Q: The target is a pyridoxamine 5'-phosphate oxidase family protein from Microbacterium.

Target sequence: MSDRDATAADESARVQPQVERLQTDECWRLLQDAPMARIALVDEDGDPEIYPVNIQIHDGTILIRSAEDAKVRMLRAHPRVALMADGGTLRVRWSVIVHAAAEITDDDPALHPPASDGAVSWHPGEKPRLIRLTADSVTGRRFLITAGARP

Starting binder: MSEEELKELIEKAKKALEKHKDEVLEGELIQVKIKVNGKTYNAYLLAEDGKPEVLVLQPYSHIEIDSNGNVEIFR

A model of the two together, with the target as the first chain:
Amino acid sequence: MSDRDATAADESARVQPQVERLQTDECWRLLQDAPMARIALVDEDGDPEIYPVNIQIHDGTILIRSAEDAKVRMLRAHPRVALMADGGTLRVRWSVIVHAAAEITDDDPALHPPASDGAVSWHPGEKPRLIRLTADSVTGRRFLITAGARP
Amino acid sequence: MSEEELKELIEKAKKALEKHKDEVLEGELIQVKIKVNGKTYNAYLLAEDGKPEVLVLQPYSHIEIDSNGNVEIFR
């Protein structure tokens, strides 16, 4: 081990709050551990709607289990979404934004088991849908929250 | 990253903190670039309640070192 290039400690500078662009694989790993995300879509009038959703990452896609409801109807009419998740500590925050195409199918728990604590009883007349998002882009940022500088 | 690389990163971050601790003010950031095994890491010195600390960013985590030298690794 060398104190290689001791000048590294000499390259100090005062900076403004910093934003780091995340690599794509970091974004996916953050999404994998995200407890909740938000999905943004449009209604028939072109007005934006935002819904909280639980996500599961499977083979490079994002899965959302949903009842047959307004967001599912909107996605059938306009199968484009933005999805956002964020998290972090009090000092280091991150956010990930996904732009994706949505496909809706009937949910089959045998093929895509729910995450832990997914013991869901299926009753006649309940046929949940599976929203599968295929990302066109995934971007992420990580930034510092400094003391005395409110976000 | 290897255990040895992590130890080197932490040690260099502690040295940066010691070197600059009297320069860091509340609401300011001092960035120091740290090289370990050919990779460059950004370390950020800040003051929390008058106490200098350093945050080191990594691809999947970050490291916080407080004014007493206590290290926490967040994943």

A: The structures and binding effects that follow are a model's plausible guesses, not measurements.

Q: K12A/L29E/Q31E alters the binder's first helix, a loop and its first strand, none with reliably placed contacts. Is it positive, negative or null for predicted affinity?

A: Negative, most likely. The mutant has no dependable binding pose either, so contacts cannot explain the drop. The starting binder remains the working design.

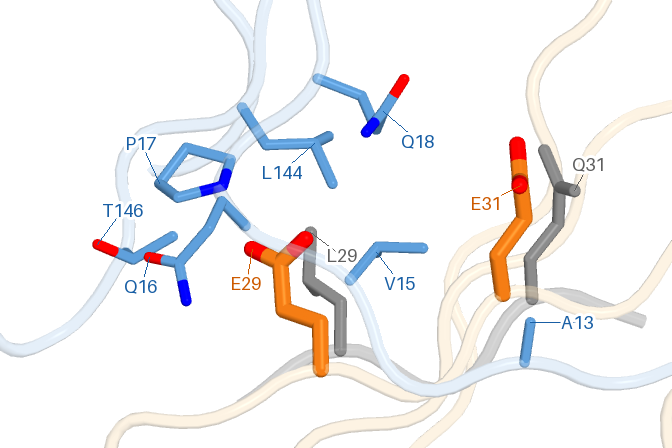
L29E/Q31E near target A13, V15 and L144, with old side chains gray, new ones orange and target residues blue. These views use one predicted model apiece and draw its polar contacts as dashes; the text goes by what most predictions agree on, which may be fewer bonds.

Q: Characterise the effect of Q31K/L57M, at two strand positions with no established partners.

A: Neutral: predicted binding is about the same. The pose stays uncertain, and neither substitution is kept.

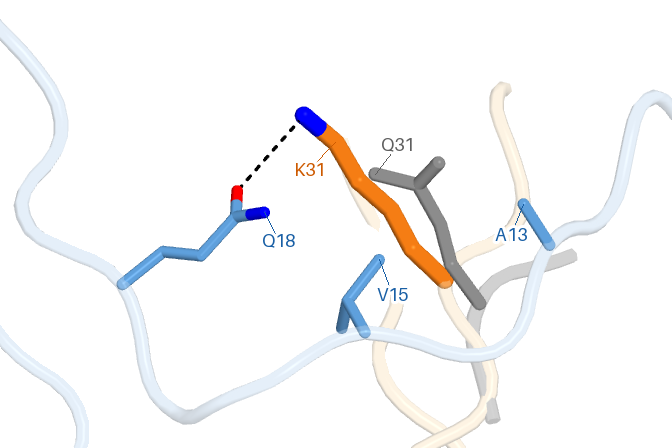
Q31K near target A13, V15 and Q18.

Q: E23Y/E28D/L29A changes helix and loop residues whose contacts are also unknown. Is predicted binding stronger or weaker?

A: Weaker, by prediction, and the mutant is dropped. With no trustworthy pose, the cause is unclear.

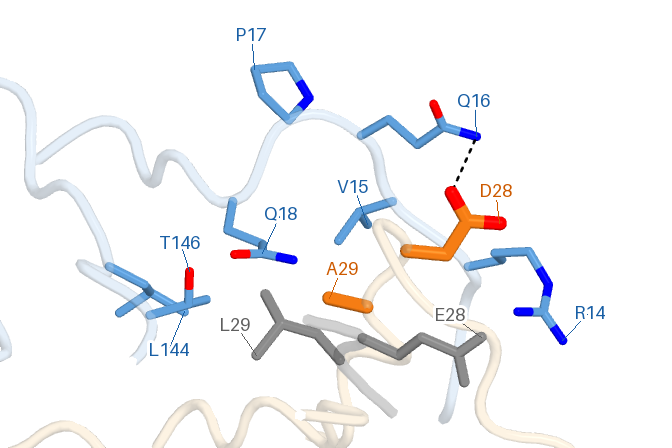
L29A/E28D near target R14, V15 and L144.

Q: Is modelled binding preserved, improved or reduced by E28L/K35R/N37H, in two loops and the first strand, again without known contacts?

A: Reduced, the model suggests. There is still no reliable interface to interpret, so the starting binder stays.

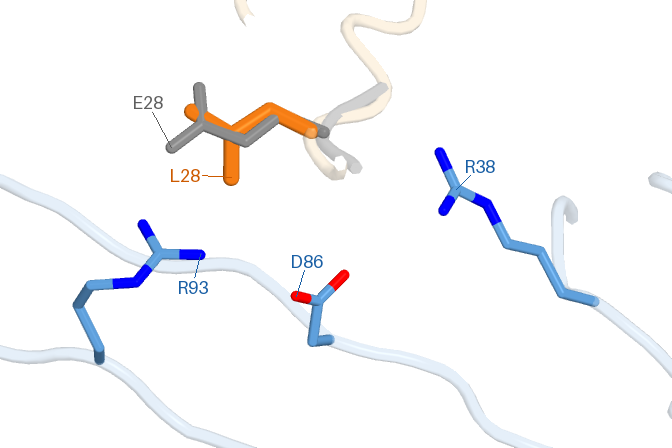
E28L near target R38, D86 and R93, with the old binder superimposed on the new pose.

Q: Does L46F/Q58A/Y60M hurt predicted binding? It replaces two strand residues and a loop tyrosine, all without defined partners.

A: No, it is predicted to help, and it becomes the working design. A credible pose appears: F46 lies against target R91, and A58 makes a backbone hydrogen bond to target R142. M60 makes one to target E26 and nestles against E26, R29 and L30. Flexible methionine may fit there better than a rigid ring, but no substitution is tested alone.

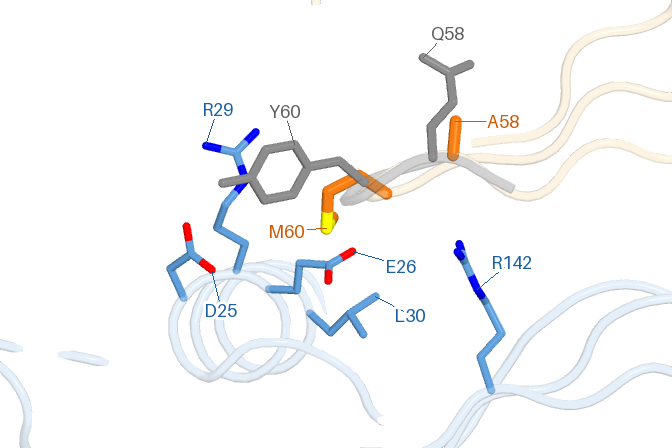
Y60M/Q58A near target E26, R29, L30 and R142.

Q: Any penalty from K19L/L29A/F74N? Binder K19 forms a salt bridge with target D10, L29 pairs backbones with target V15 and packs against it, and F74 touches target T89.

A: Yes, a large predicted penalty, and the mutant is discarded. The pose becomes unreliable, perhaps because a charge pair and two hydrophobic contacts are stripped back together.

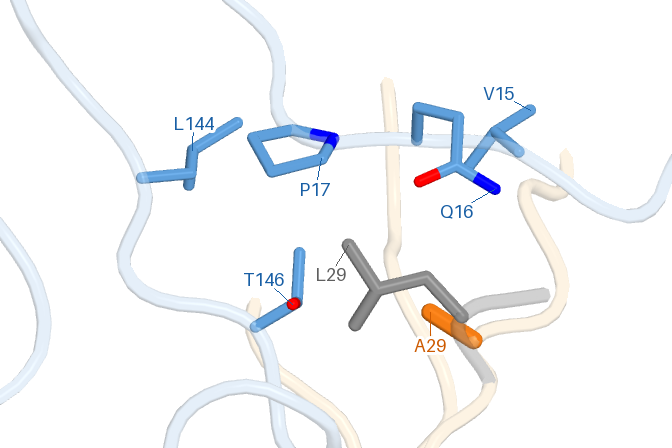
L29A near target V15, P17 and L144.

Q: Rate L55I/P59Y for predicted affinity. Binder L55, on a strand, rests on target R91, V92 and L144, while loop residue P59 only grazes target E26 and R142.

A: Positive, most likely, and both are carried forward. I55 keeps the same partners. Y59 hydrogen-bonds to target D25 and R29 and packs against D25 and E26. A ring tipped with a hydroxyl plausibly suits this charged helix, though isoleucine's preference for strands could also contribute.

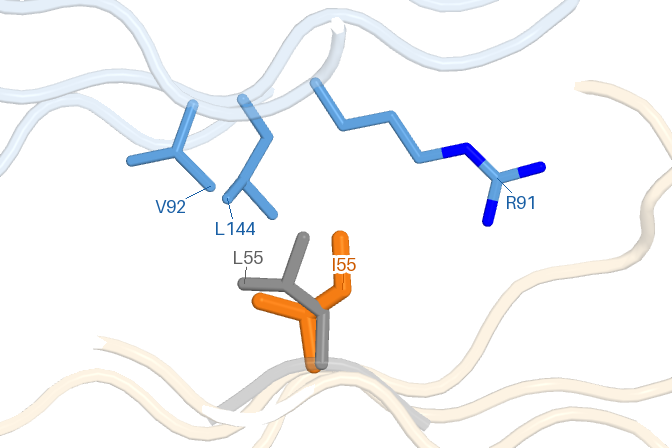
L55I near target R91, V92 and L144.

Q: What is the effect of E28P/E48A? These binder glutamates form salt bridges with target R14 and R91, respectively.

A: Strongly unfavourable in the prediction, so it is rejected. No dependable pose remains. Both charge pairs are removed, and proline may also distort the loop beside binder L29.

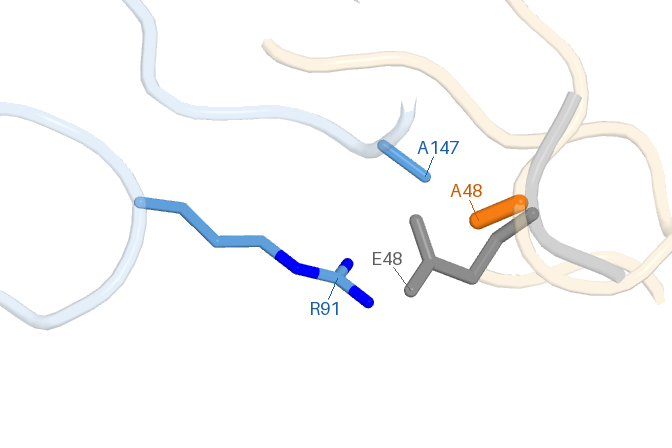
E48A near target R91 and A147, superimposed on the earlier pose.

Q: Is predicted binding stronger or weaker with E23S/L29I/Q31K? Binder E23 has a backbone hydrogen bond to target R14. L29 and Q31 pair backbones with target V15 and A13, both touch V15, and L29 also reaches target P17 and L144.

A: Neither; predicted binding is comparable, and the working design stands. S23 and K31 have no lasting contacts, I29 shifts to target A149, and binder E64 loses its salt bridge to target R91. These losses do not explain the unchanged outcome.

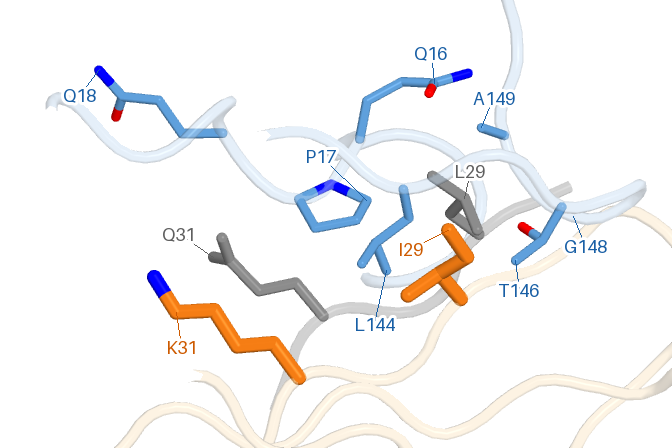
L29I/Q31K near target P17, L144 and A149.

Q: Is modelled binding preserved, improved or reduced by I30M/Y59W? Binder I30 leans on target R14, and Y59 hydrogen-bonds to target D25 and R29.

A: Sharply reduced, by prediction, leaving no convincing pose, so the mutant is dropped. Tryptophan is bulkier and lacks tyrosine's hydroxyl, while methionine may support the strand less well. Either could be responsible.

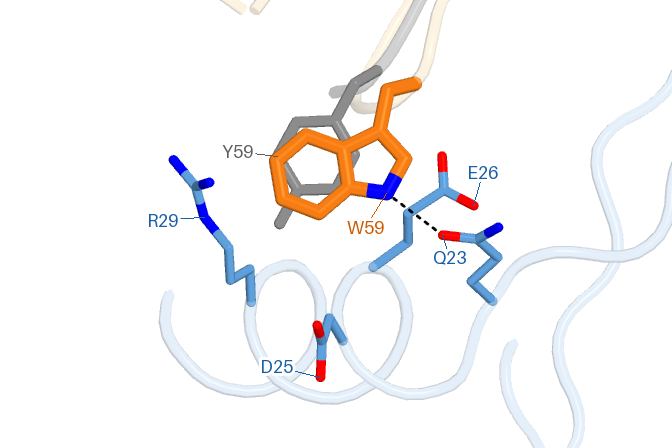
Y59W near target Q23, D25, E26 and R29.

Q: Does I30V/L57V hurt? Binder I30 touches target R14, and L57 sits against target E20, V92 and R142.

A: Yes, predicted binding suffers badly, and neither is kept. The pose is no longer reliable, possibly because the shorter valines leave gaps in the packing.

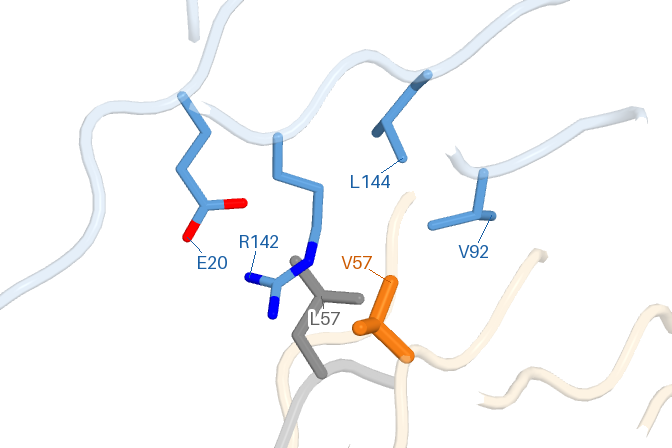
L57V near target E20, V92, R142 and L144.

Q: Any penalty from E48I/S61T? Binder E48 pairs with the charge of target R91, and S61 makes a backbone hydrogen bond to target R142.

A: Yes, a heavy one in the model, which no longer places the binder confidently. Isoleucine cannot form the salt bridge, and threonine's extra methyl may crowd the backbone contact. Both are discarded.

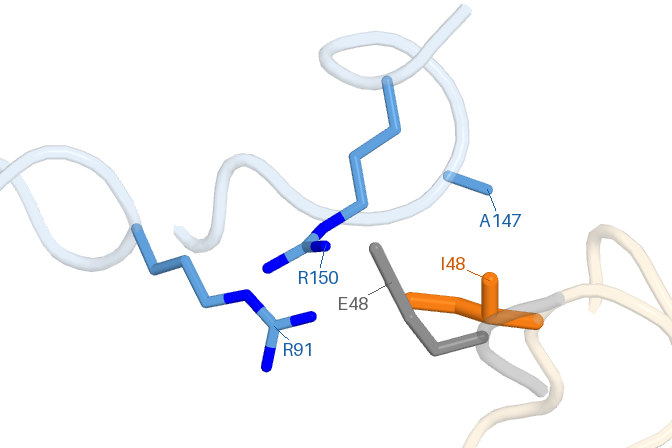
E48I near target R91, A147 and R150.

Q: Rate E28D/Y59K for predicted affinity. Binder E28 has the salt bridge to target R14, and Y59 bonds to target D25 and R29.

A: Negative, most likely, so the working design stays. D28 retains the bridge. K59 forms one with target D25 and hydrogen-bonds to Q23, but loses R29, while binder Y44 loses target E20. A new charge pair may not make up for the ring, although D28 could share the blame.

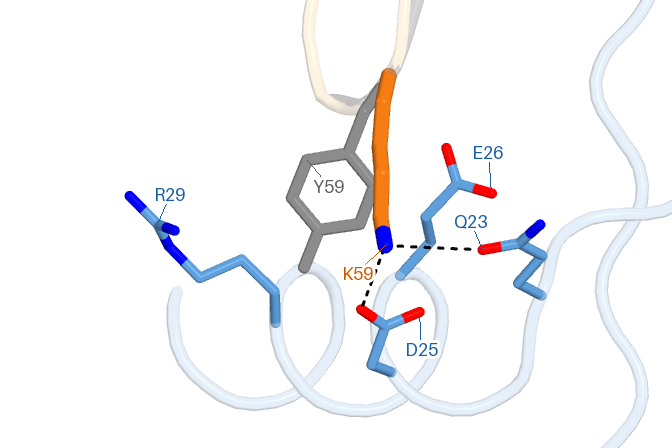
Y59K near target Q23, D25, E26 and R29.

Q: Characterise Q31K/H62W. Binder Q31 pairs backbones with target A13 and touches V15, and strand residue H62 lies on target T89 and V92.

A: Favourable: predicted binding improves, and this becomes the working design. K31 keeps the glutamine's contacts, while W62 extends to target G88 and W94 as well. The larger ring probably buries more surface. That Q31K appears in two neutral mutants also points to tryptophan, without proving it.

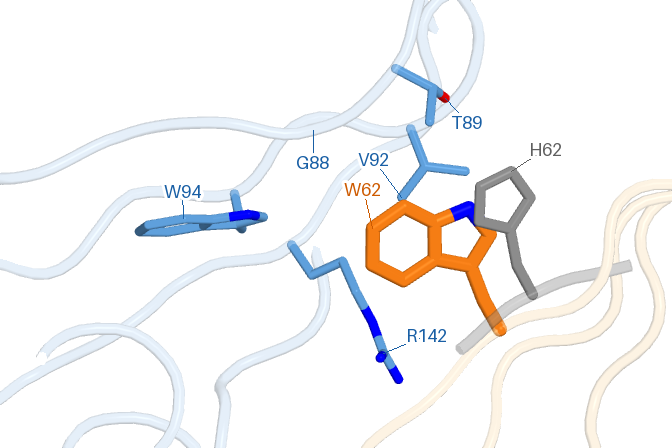
H62W near target G88, T89, V92 and W94.

Q: Is computed binding stronger or weaker with L29I/L57M? Binder L29 pairs backbones with target V15 and packs against V15 and L144, and L57 touches target R142.

A: Weaker, by prediction, and the mutant is set aside. M57 adds target E20 and V92, but I29 only brushes its neighbours. Its backbone pairing disappears, as does that of binder K31 with target A13. Loosening this strand pairing probably outweighs the added packing.

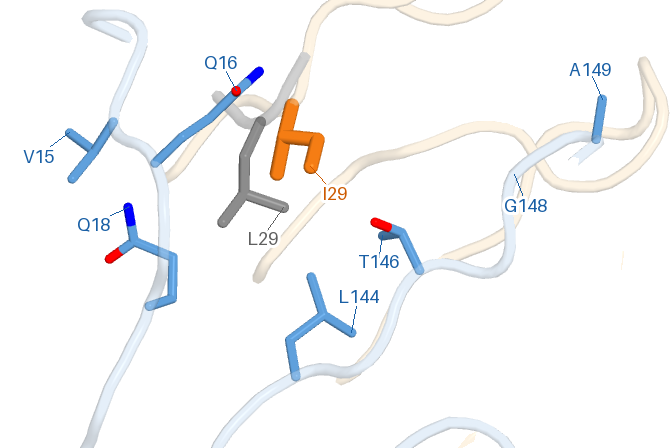
L29I near target V15, L144 and T146.

Q: Is predicted binding preserved, improved or reduced by L25Q/L29I/E48A? Binder L25, in a loop, has no steady partner, L29 holds target V15 and L144, and E48 touches target R91 and forms a salt bridge with R150.

A: Improved, the model suggests, and all three are kept. Q25 stays clear of the target, while I29 preserves the V15 pairing and reaches T146. A48 meets target A147, binder D49 meets A149, and binder E53 takes over the R150 bridge, though W62 loses target G88 and W94. Alanine may let the target's tail settle closer. Both L29I and E48A also occur in mutants predicted to be weaker, so their value seems to depend on context.

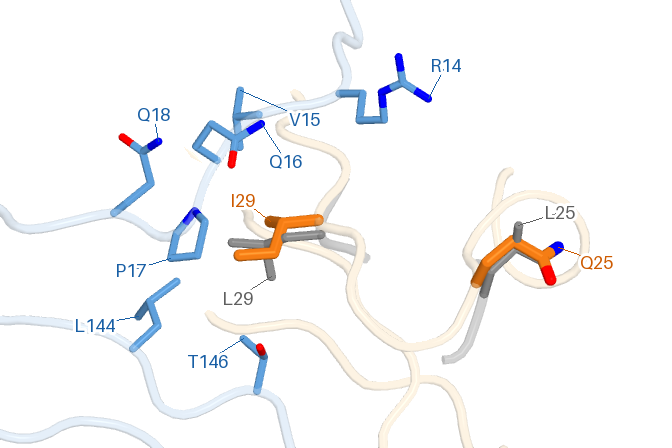
L29I/L25Q near target R14, V15 and T146.

Q: Does D49F/R75D hurt? Binder loop residue D49 rests against target A149, and terminal R75 barely reaches target R29.

A: Yes, severely in the prediction, with no reliable pose left, so it is rejected. Phenylalanine may be too bulky beside the target's tail, though the charge reversal could also matter.

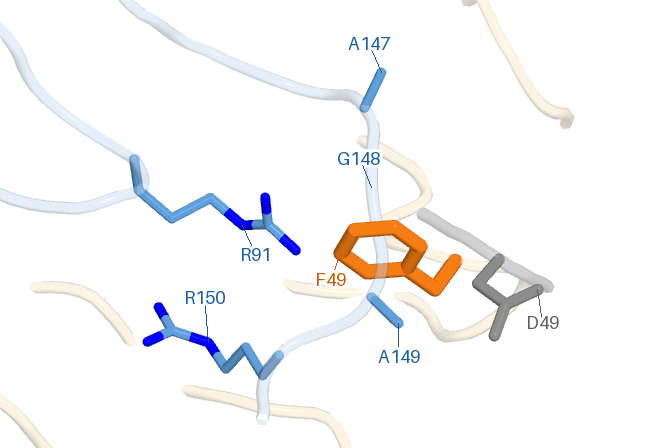
D49F near target A147, A149 and R150, superimposed on the earlier pose.

Q: Which design is best overall?

A: The one combining L25Q/L29I/Q31K/L46F/E48A/L55I/Q58A/P59Y/Y60M/H62W, with a confidently modelled interface and far better predicted binding than the start.

Final binder: MSEEELKELIEKAKKALEKHKDEVQEGEIIKVKIKVNGKTYNAYLFAADGKPEVIVLAYMSWIEIDSNGNVEIFR

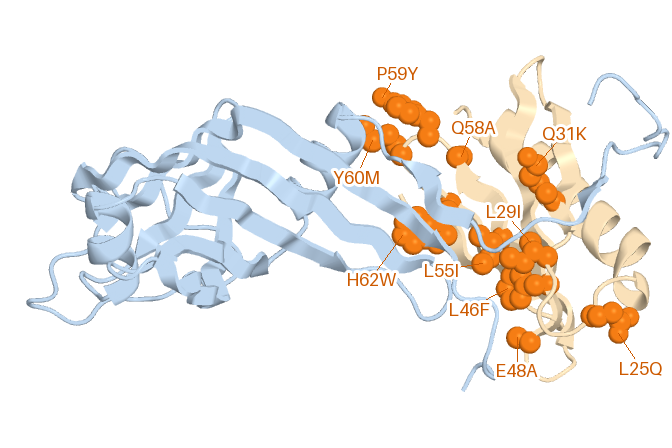
The whole final complex, with the target pale blue, the binder pale orange and changed side chains as orange spheres.

Q: What does this target want from a binder?

A: The predictions favour backbone pairing from binder positions 29 and 31 to target V15 and A13, with leucine or isoleucine at 29. Binder F46, I55, L57 and W62 supply hydrophobic bulk across target R91, V92, R142 and L144, while A58 and S61 make backbone hydrogen bonds to R142. Against the target's D25 to R29 helix, the predictions favour tyrosine at 59 and methionine at 60.

Complementary charges surround this core: binder K19 meets target D10, E28 meets R14, E53 meets R91 and R150, and E64 meets R150. Small residues at 48 and 49 appear to suit the target's tail.

The predictions argue against proline at 28, alanine at 29, shortening 30 and 57, tryptophan or lysine at 59, isoleucine at 48 alongside threonine at 61, and a large ring at 49. All of these come from combined substitutions, so each individual lesson is tentative.